Scientist: The binder is a nanobody, and the target is a cyclophilin-like domain-containing protein from Chitinophaga.

Target sequence: MSTVTIIAGIPCKPFDRQKAESGAPVISRNALRLVDFYFFNTHDDQPLYGQLQGDYCPRRYTETGKYFTDGSDSEYDLFIMPTTTTMYCSVYLEDGRFITGNTLYETREQAESDLVDGSWVGEVKFNI

Starting design: EVQLVESGGGLVQAGGSLRLSCVASGITSLGELTAWYRQPPGNERDWVATIYNDTPFYADSVKGRFTVSRDNAKNTLYLQMNSLEPEDTATYYCWDNDSAIWGQGTLVTVSS

Backbone model:
Amino acid sequence: MSTVTIIAGIPCKPFDRQKAESGAPVISRNALRLVDFYFFNTHDDQPLYGQLQGDYCPRRYTETGKYFTDGSDSEYDLFIMPTTTTMYCSVYLEDGRFITGNTLYETREQAESDLVDGSWVGEVKFNI
Amino acid sequence: EVQLVESGGGLVQAGGSLRLSCVASGITSLGELTAWYRQPPGNERDWVATIYNDTPFYADSVKGRFTVSRDNAKNTLYLQMNSLEPEDTATYYCWDNDSAIWGQGTLVTVSS
């Protein structure tokens, strides 16, 4: 269970290397987007080099995205933002109600291939 | 150059309504994360409302009274403020994360 930190109204989770490397958006405590980063595989207290929006050069961070090595909070500390994901499903009208199919597809084309007469593709957006 | 310009502020009686606008120029679109903040006289800047990926978020003090929205075709962020209270008196600022800039602010004064 991750602790949530509210940054600019957004419920953000602690920085996680794997999530960030997988493309999860990252934001600092003072609400600057992390535009690029690199982990050096060295025995170093600050192996993460991250460039916040507006920086001319990267800042150094601990492996857990903290700016200070002693664990103190900094306005530059990094957090994982919620990810928006779009999924697709079939939709049809029954007795005046919109009903969705039970399957969520990753692409519109997949949902389209599974349509039946009287149905169409709907979009479902998730903030996770 | 990228600029954010707030408008719509003014003097209003308690219980009244105002609609603030924030128009962006110098960019083709606002980013995915945009917000309203306010600075009451003599106090720190406080967060008011955010739109992130088309989902609105609100500070507890304004929930149910304020509505944030945006029109991407016009590069404009809006704040509809209803049931205004004197505690809402502040300079209101808009903010765009992608450009990392603030507007110059628009003053809202709510009289009792």

How does it sit?

Colleague: It has no well-defined position on the target. Every structure and outcome here is computed, not measured. Numbering is sequential along each chain, not by an antibody scheme.

Scientist: Take the binder substitution p.Thr50Phe in CDR2, where no contacts can be assigned yet. Is this variant predicted to be the better binder?

Colleague: No, predicted worse. The bulkier side chain yields no reliable pose, so contacts cannot say why.

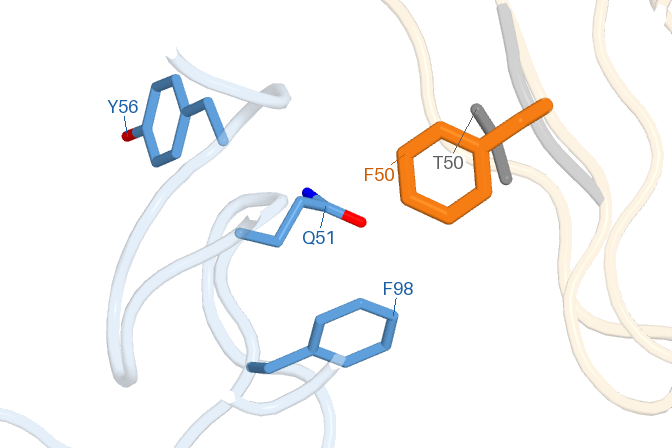
Overlay of p.Thr50Phe near target Gln51, Tyr56 and Phe98, with the old side chain gray, the new one orange and target residues blue. Throughout, dashed lines are the polar contacts of just the one model drawn; the description keeps to bonds found in a majority of the models.

Scientist: Phe57, also in CDR2, has no known partners either. Is p.Phe57Ile harmful or helpful?

Colleague: Harmful, as modelled. With a branched aliphatic group replacing the ring, the binder remains unplaced.

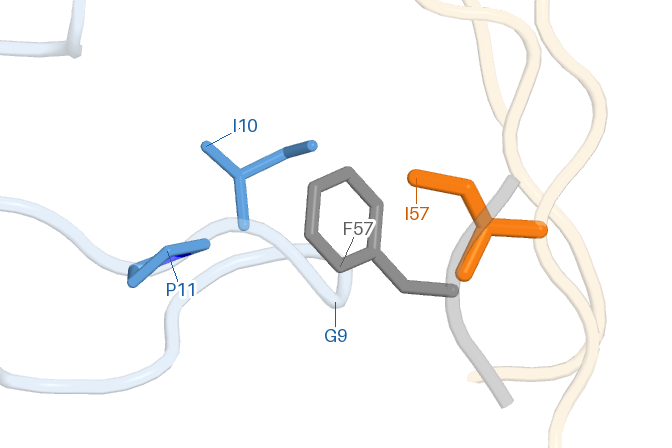
p.Phe57Ile near target Gly9, Ile10 and Pro11.

Scientist: And p.Phe57Leu: tighter or looser?

Colleague: Predicted looser, again without a settled pose. Both substitutions hint that the ring is useful.

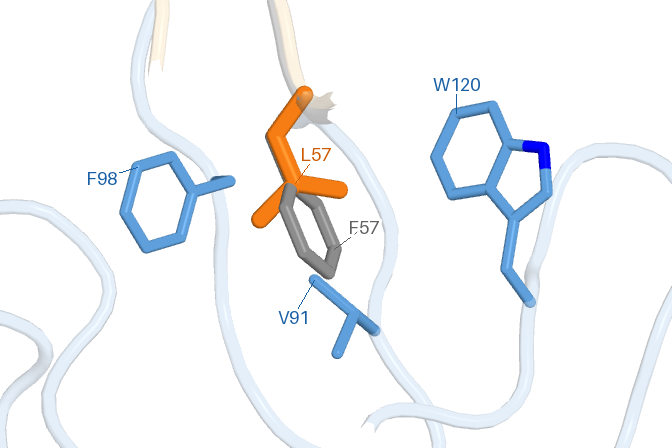
Overlay of p.Phe57Leu near target Val91, Phe98 and Trp120.

Scientist: Is p.Thr50Trp predicted to bind better?

Colleague: No, worse, and its position stays uncertain. Neither aromatic improves on the small threonine.

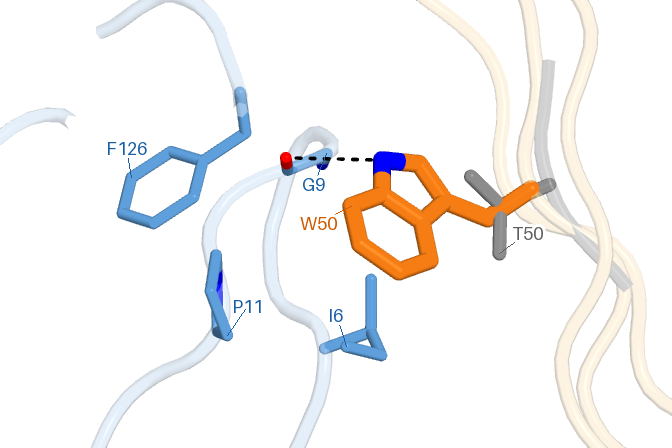
Overlay of p.Thr50Trp near target Ile6, Gly9, Pro11 and Phe126.

Scientist: What about p.Glu32Asp in CDR1 with p.Tyr52Asn and p.Asp54Phe in CDR2, all without assigned contacts?

Colleague: The predicted effect is harmful. No clear pose emerges to explain it, so the starting design remains the incumbent, our best so far.

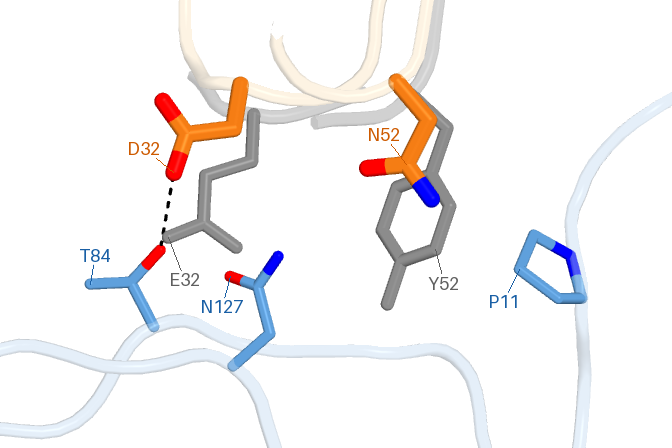
Overlay of p.Tyr52Asn and p.Glu32Asp near target Pro11, Thr84 and Asn127.

Scientist: Asn97 in CDR3 likewise has no defined partner. Is p.Asn97Trp tighter or looser?

Colleague: Predicted tighter, and it becomes the incumbent. A pose now emerges, with Trp97 against target Ile27, Leu32, Arg33 and Met81, hydrogen-bonding to the backbone of target Ala31. The indole probably anchors the loop by combining a broad nonpolar face with an NH donor.

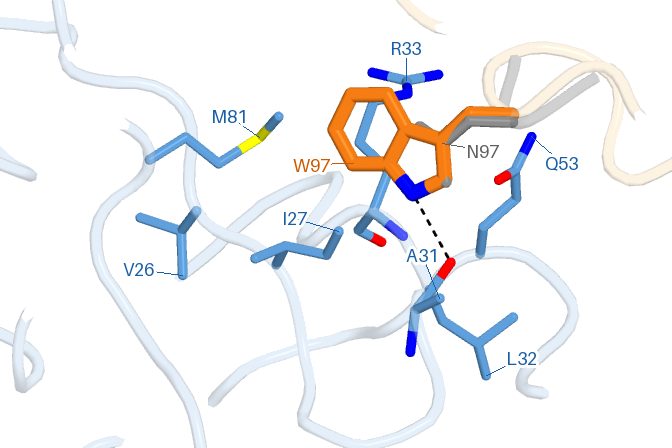
p.Asn97Trp among target Ile27, Ala31, Leu32, Arg33 and Met81.

Scientist: Next come p.Trp97Phe, p.Asp98Tyr and p.Ala100Phe in CDR3. Besides Trp97's contacts, Asp98 has a salt bridge with target Arg33 and a backbone hydrogen bond to target Gln53, which Ala100 grazes. Better?

Colleague: No, predicted far worse, and the pose dissolves. Phenylalanine lacks the indole's donor, which may matter, but the three effects are entangled.

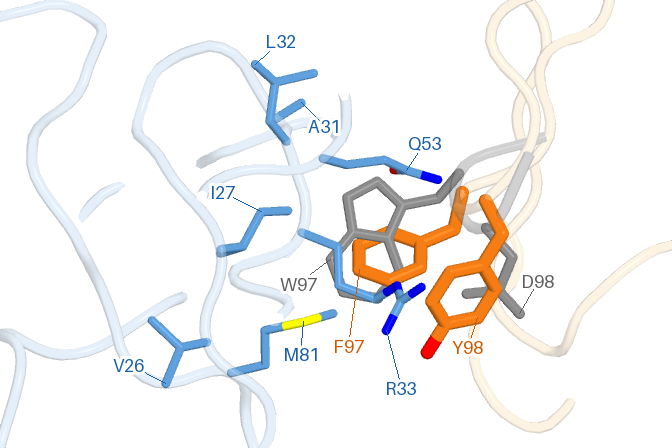
Overlay of p.Trp97Phe and p.Asp98Tyr near target Ile27, Ala31, Arg33, Gln53 and Met81.

Scientist: Is p.Asp98Tyr alone, replacing that salt-bridging residue, harmful or helpful?

Colleague: Very helpful in the prediction, and it is carried forward. Tyr98 rests on target Arg33 and makes backbone hydrogen bonds to it and Gln53. Binder Trp95 gains contact with target Ala8, while binder Thr50 loses target Ile10. A ring against arginine may be worth more than an exposed ion pair that competes with water. The preceding loss therefore probably involves position 97 or 100.

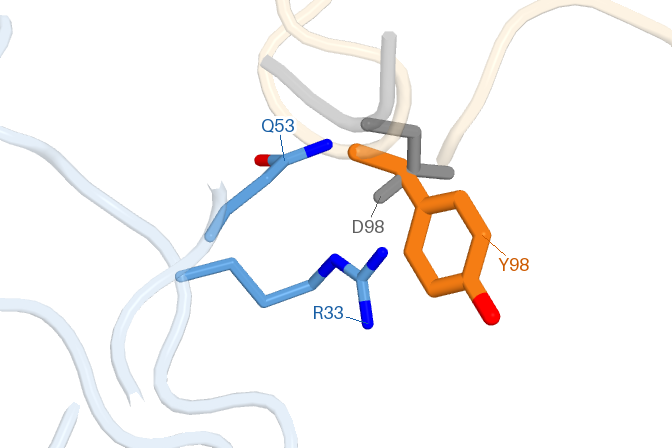
p.Asp98Tyr beside target Arg33 and Gln53.

Scientist: Consider p.Leu33Arg in CDR1 with p.Tyr52Ser and p.Asp54Asn. Binder Leu33 and Tyr52 both touch target Ile10 and Met81. Tyr52 also lies against target Pro82 and hydrogen-bonds to its backbone, while Asp54 has no stable partner. Tighter or looser?

Colleague: Predicted far looser, with no dependable pose. Adding a charge and removing a ring at a hydrophobic patch could each be costly.

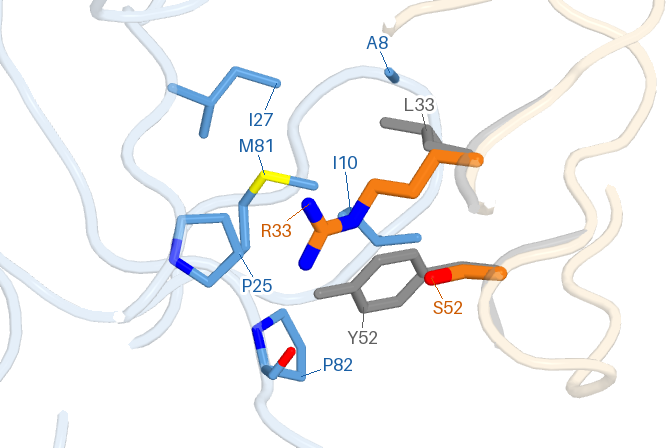
Overlay of p.Leu33Arg and p.Tyr52Ser near target Ile10, Met81 and Pro82.

Scientist: Now p.Thr50Gln, p.Tyr98Arg and p.Ala100Leu. Thr50 hydrogen-bonds to the backbone of target Ala8, Tyr98 holds target Arg33 and Gln53, and Ala100 brushes Gln53. Is this predicted to bind better?

Colleague: No, far worse, and the binder loses its defined position. Arg98 might repel target Arg33, though the other substitutions may contribute.

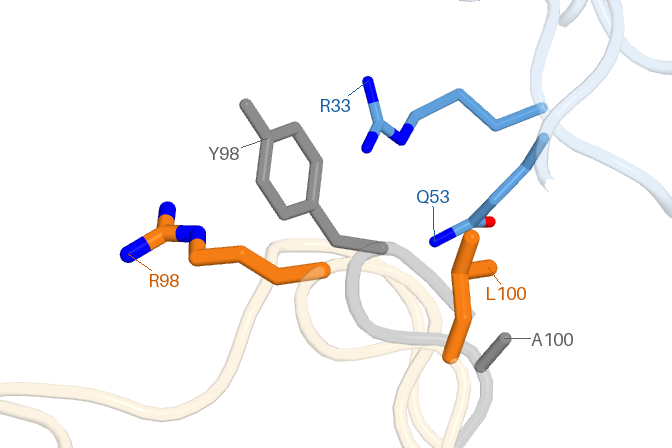
Overlay of p.Ala100Leu and p.Tyr98Arg near target Arg33 and Gln53.

Scientist: What of p.Thr55Leu in CDR2 with p.Trp97Ile and p.Ser99Lys in CDR3? Thr55 skims target Asn127, Ser99 skims target Gln53, and Trp97 engages target Ile27, Ala31, Arg33 and Met81.

Colleague: Very harmful, by prediction. The binder docks differently: Leu55 meets target Val124, Ile97 meets target Ile10, and Lys99 only just reaches target Arg33. Losing the indole could explain the shift, but that substitution is not isolated.

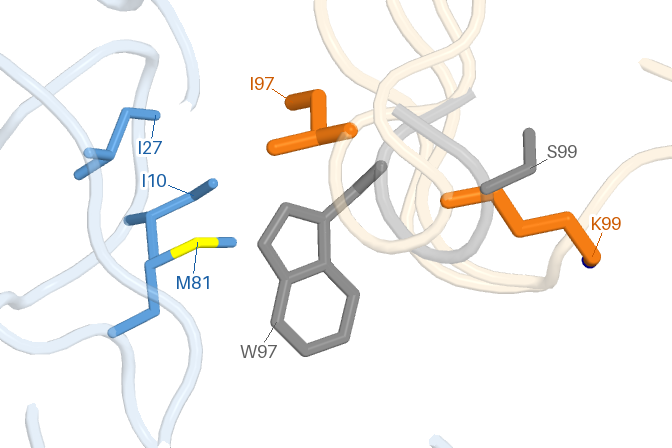
Overlay of p.Trp97Ile and p.Ser99Lys near target Ile10, Ile27 and Met81.

Scientist: Take p.Leu33Phe, p.Asp54Glu and p.Tyr98Arg. Leu33 touches target Ile10 and Met81, Asp54 is unpartnered, and Tyr98 holds target Arg33 and Gln53. Tighter or looser?

Colleague: Predicted far looser. Phe33 adds target Ile27 and Glu54 stays free, but Arg98 hardly reaches target Arg33. Binder Trp95 trades target Ala8 and Ala31 for Gln53, and Trp97 swaps its hydrogen bond to Ala31 for a backbone one to Arg33. Both variants with Arg98 fare badly, making it the suspect, without proof.

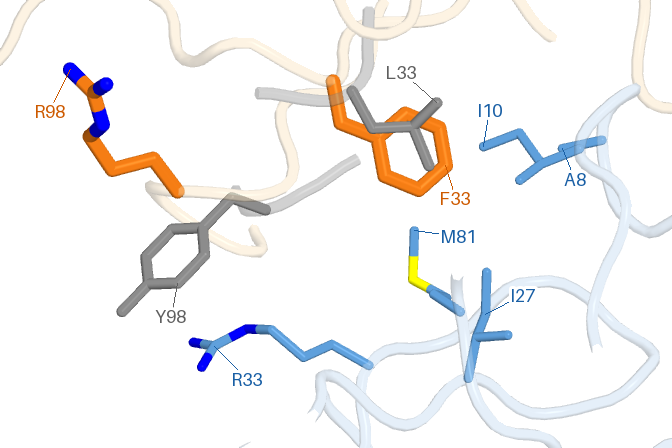
p.Leu33Phe and p.Tyr98Arg near target Ile10, Ile27, Arg33 and Met81.

Scientist: Tyr52 lies against target Ile10, Met81 and Pro82, bonding to the proline's backbone. Is p.Tyr52Trp predicted to be better?

Colleague: No, far worse, with no trustworthy pose. Tryptophan is bulkier and lacks the hydroxyl, so this site probably needs tyrosine's particular fit.

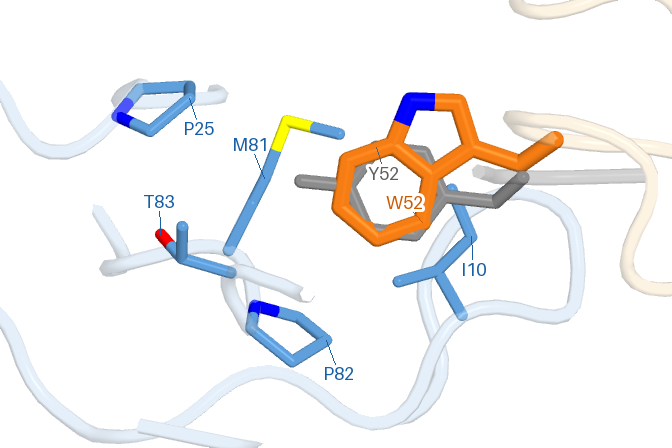
Overlay of p.Tyr52Trp near target Ile10, Met81 and Pro82.

Scientist: Are p.Leu33Phe, p.Phe57Tyr and p.Ser99Asn together harmful or helpful? Leu33 contacts target Ile10 and Met81, Phe57 covers target Gly9, Ile10 and Pro11, and Ser99 grazes target Gln53.

Colleague: Helpful, as modelled, and all three enter the incumbent. Phe33 additionally reaches target Ala8 and Ile27, while Tyr57 and Asn99 keep their predecessors' contacts. Binder Trp47, in the framework, gains a hydrogen bond to the backbone of target Ala8, Thr50 regains target Ile10, and Trp95 loses Ala8. Fuller coverage of the hydrophobic patch is plausible, but Phe33 cannot take sole credit, and it also appears in a much poorer variant.

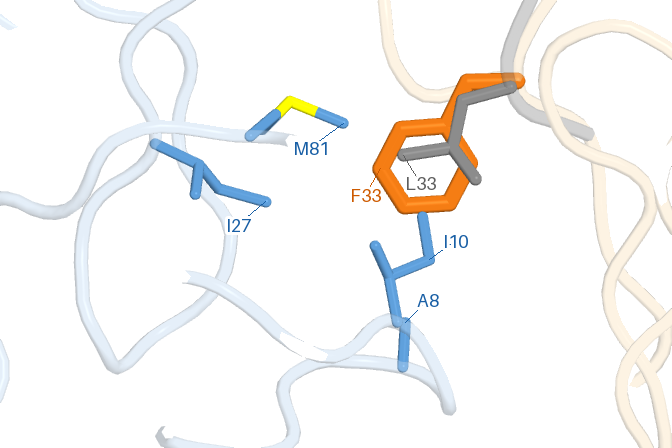
p.Leu33Phe among target Ala8, Ile10, Ile27 and Met81.

Scientist: Trp97 still lies against target Ile27, Arg33 and Met81 and bonds to Ala31. Is p.Trp97Ser tighter or looser?

Colleague: Predicted far looser. Serine makes no lasting contact, and binder Tyr98 lets go of target Arg33, which forms a salt bridge with binder Glu32. The indole seems to support its neighbor too.

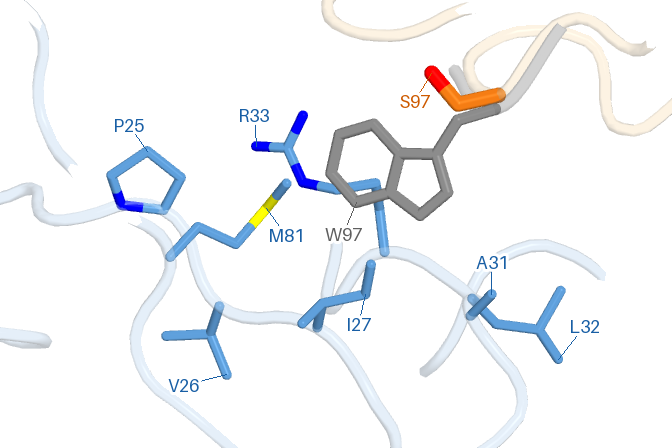
p.Trp97Ser near target Ile27, Ala31, Arg33 and Met81.

Scientist: Is p.Trp97Glu, replacing that same indole, predicted to bind better?

Colleague: No, far worse. Glu97 touches target Arg33 and forms a salt bridge with it, but misses Ile27, Met81 and Ala31. Binder Trp95 also loses Ala31, and Tyr98 loses its packing against Arg33 and its bond to Gln53. Charge pairing apparently cannot replace the nonpolar surface.

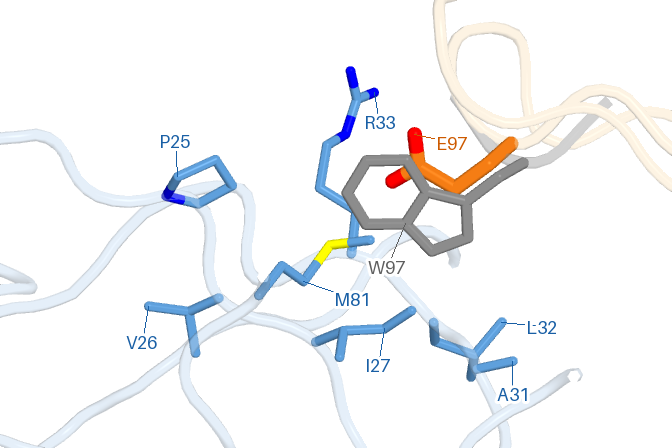
p.Trp97Glu near target Ile27, Ala31, Arg33 and Met81.

Scientist: And p.Trp97Asn, restoring the original residue: harmful or helpful?

Colleague: Predicted harmful, though less so than serine or glutamate. Asn97 keeps the hydrogen bond to target Ala31 but loses the packing, suggesting that both the donor and the ring count.

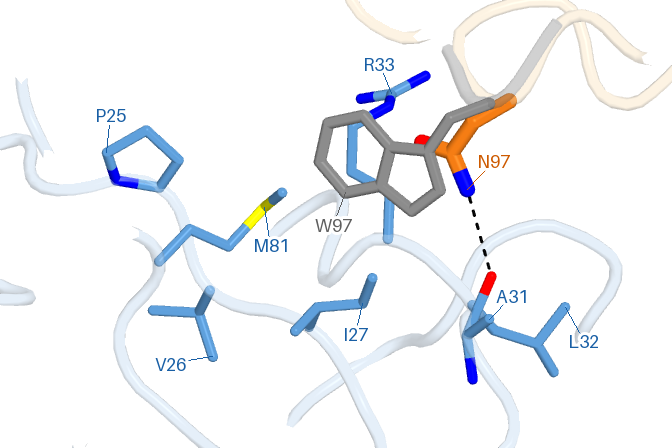
p.Trp97Asn near target Ile27, Ala31, Arg33 and Met81.

Scientist: Which design is best overall?

Colleague: The one carrying p.Leu33Phe, p.Phe57Tyr, p.Asn97Trp, p.Asp98Tyr and p.Ser99Asn. It is predicted to bind far better than the start, with moderate confidence in its interface.

Final design: EVQLVESGGGLVQAGGSLRLSCVASGITSLGEFTAWYRQPPGNERDWVATIYNDTPYYADSVKGRFTVSRDNAKNTLYLQMNSLEPEDTATYYCWDWYNAIWGQGTLVTVSS

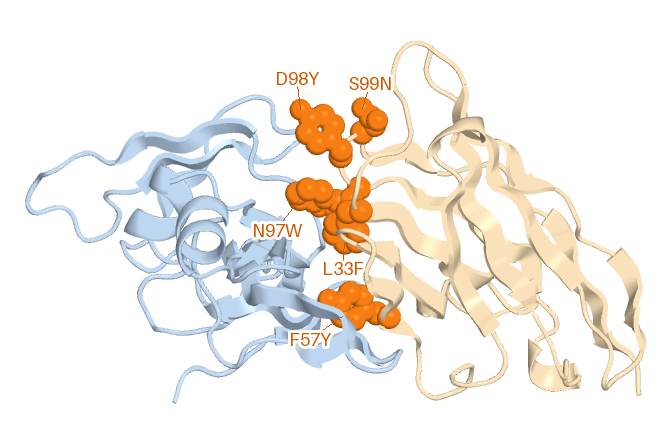
The final complex, with the target pale blue, the binder pale orange and side chains that differ from the start as orange spheres.

Scientist: So what does this target want from a binder?

Colleague: The predictions favor aromatic packing combined with backbone hydrogen bonds. Single substitutions support Trp97 at target Ile27, Ala31, Arg33 and Met81, Tyr98 at target Arg33 and Gln53, and Tyr52 at target Ile10, Met81 and Pro82. Less certainly, they favor a hydrophobic ring at binder position 33, an aromatic at 57 over target Gly9 to Pro11, and the small Thr50, which joins Trp47 in bonding to target Ala8. Binder Thr55, Trp95 and Ala100 add contacts with target Asn127, Ala31 and Gln53, respectively.

They argue against shrinking position 97, enlarging 50 or 52, putting leucine or isoleucine at 57, and probably placing arginine at 33 or 98. Near target Arg33, they prefer rings to a salt bridge from position 97 or 98.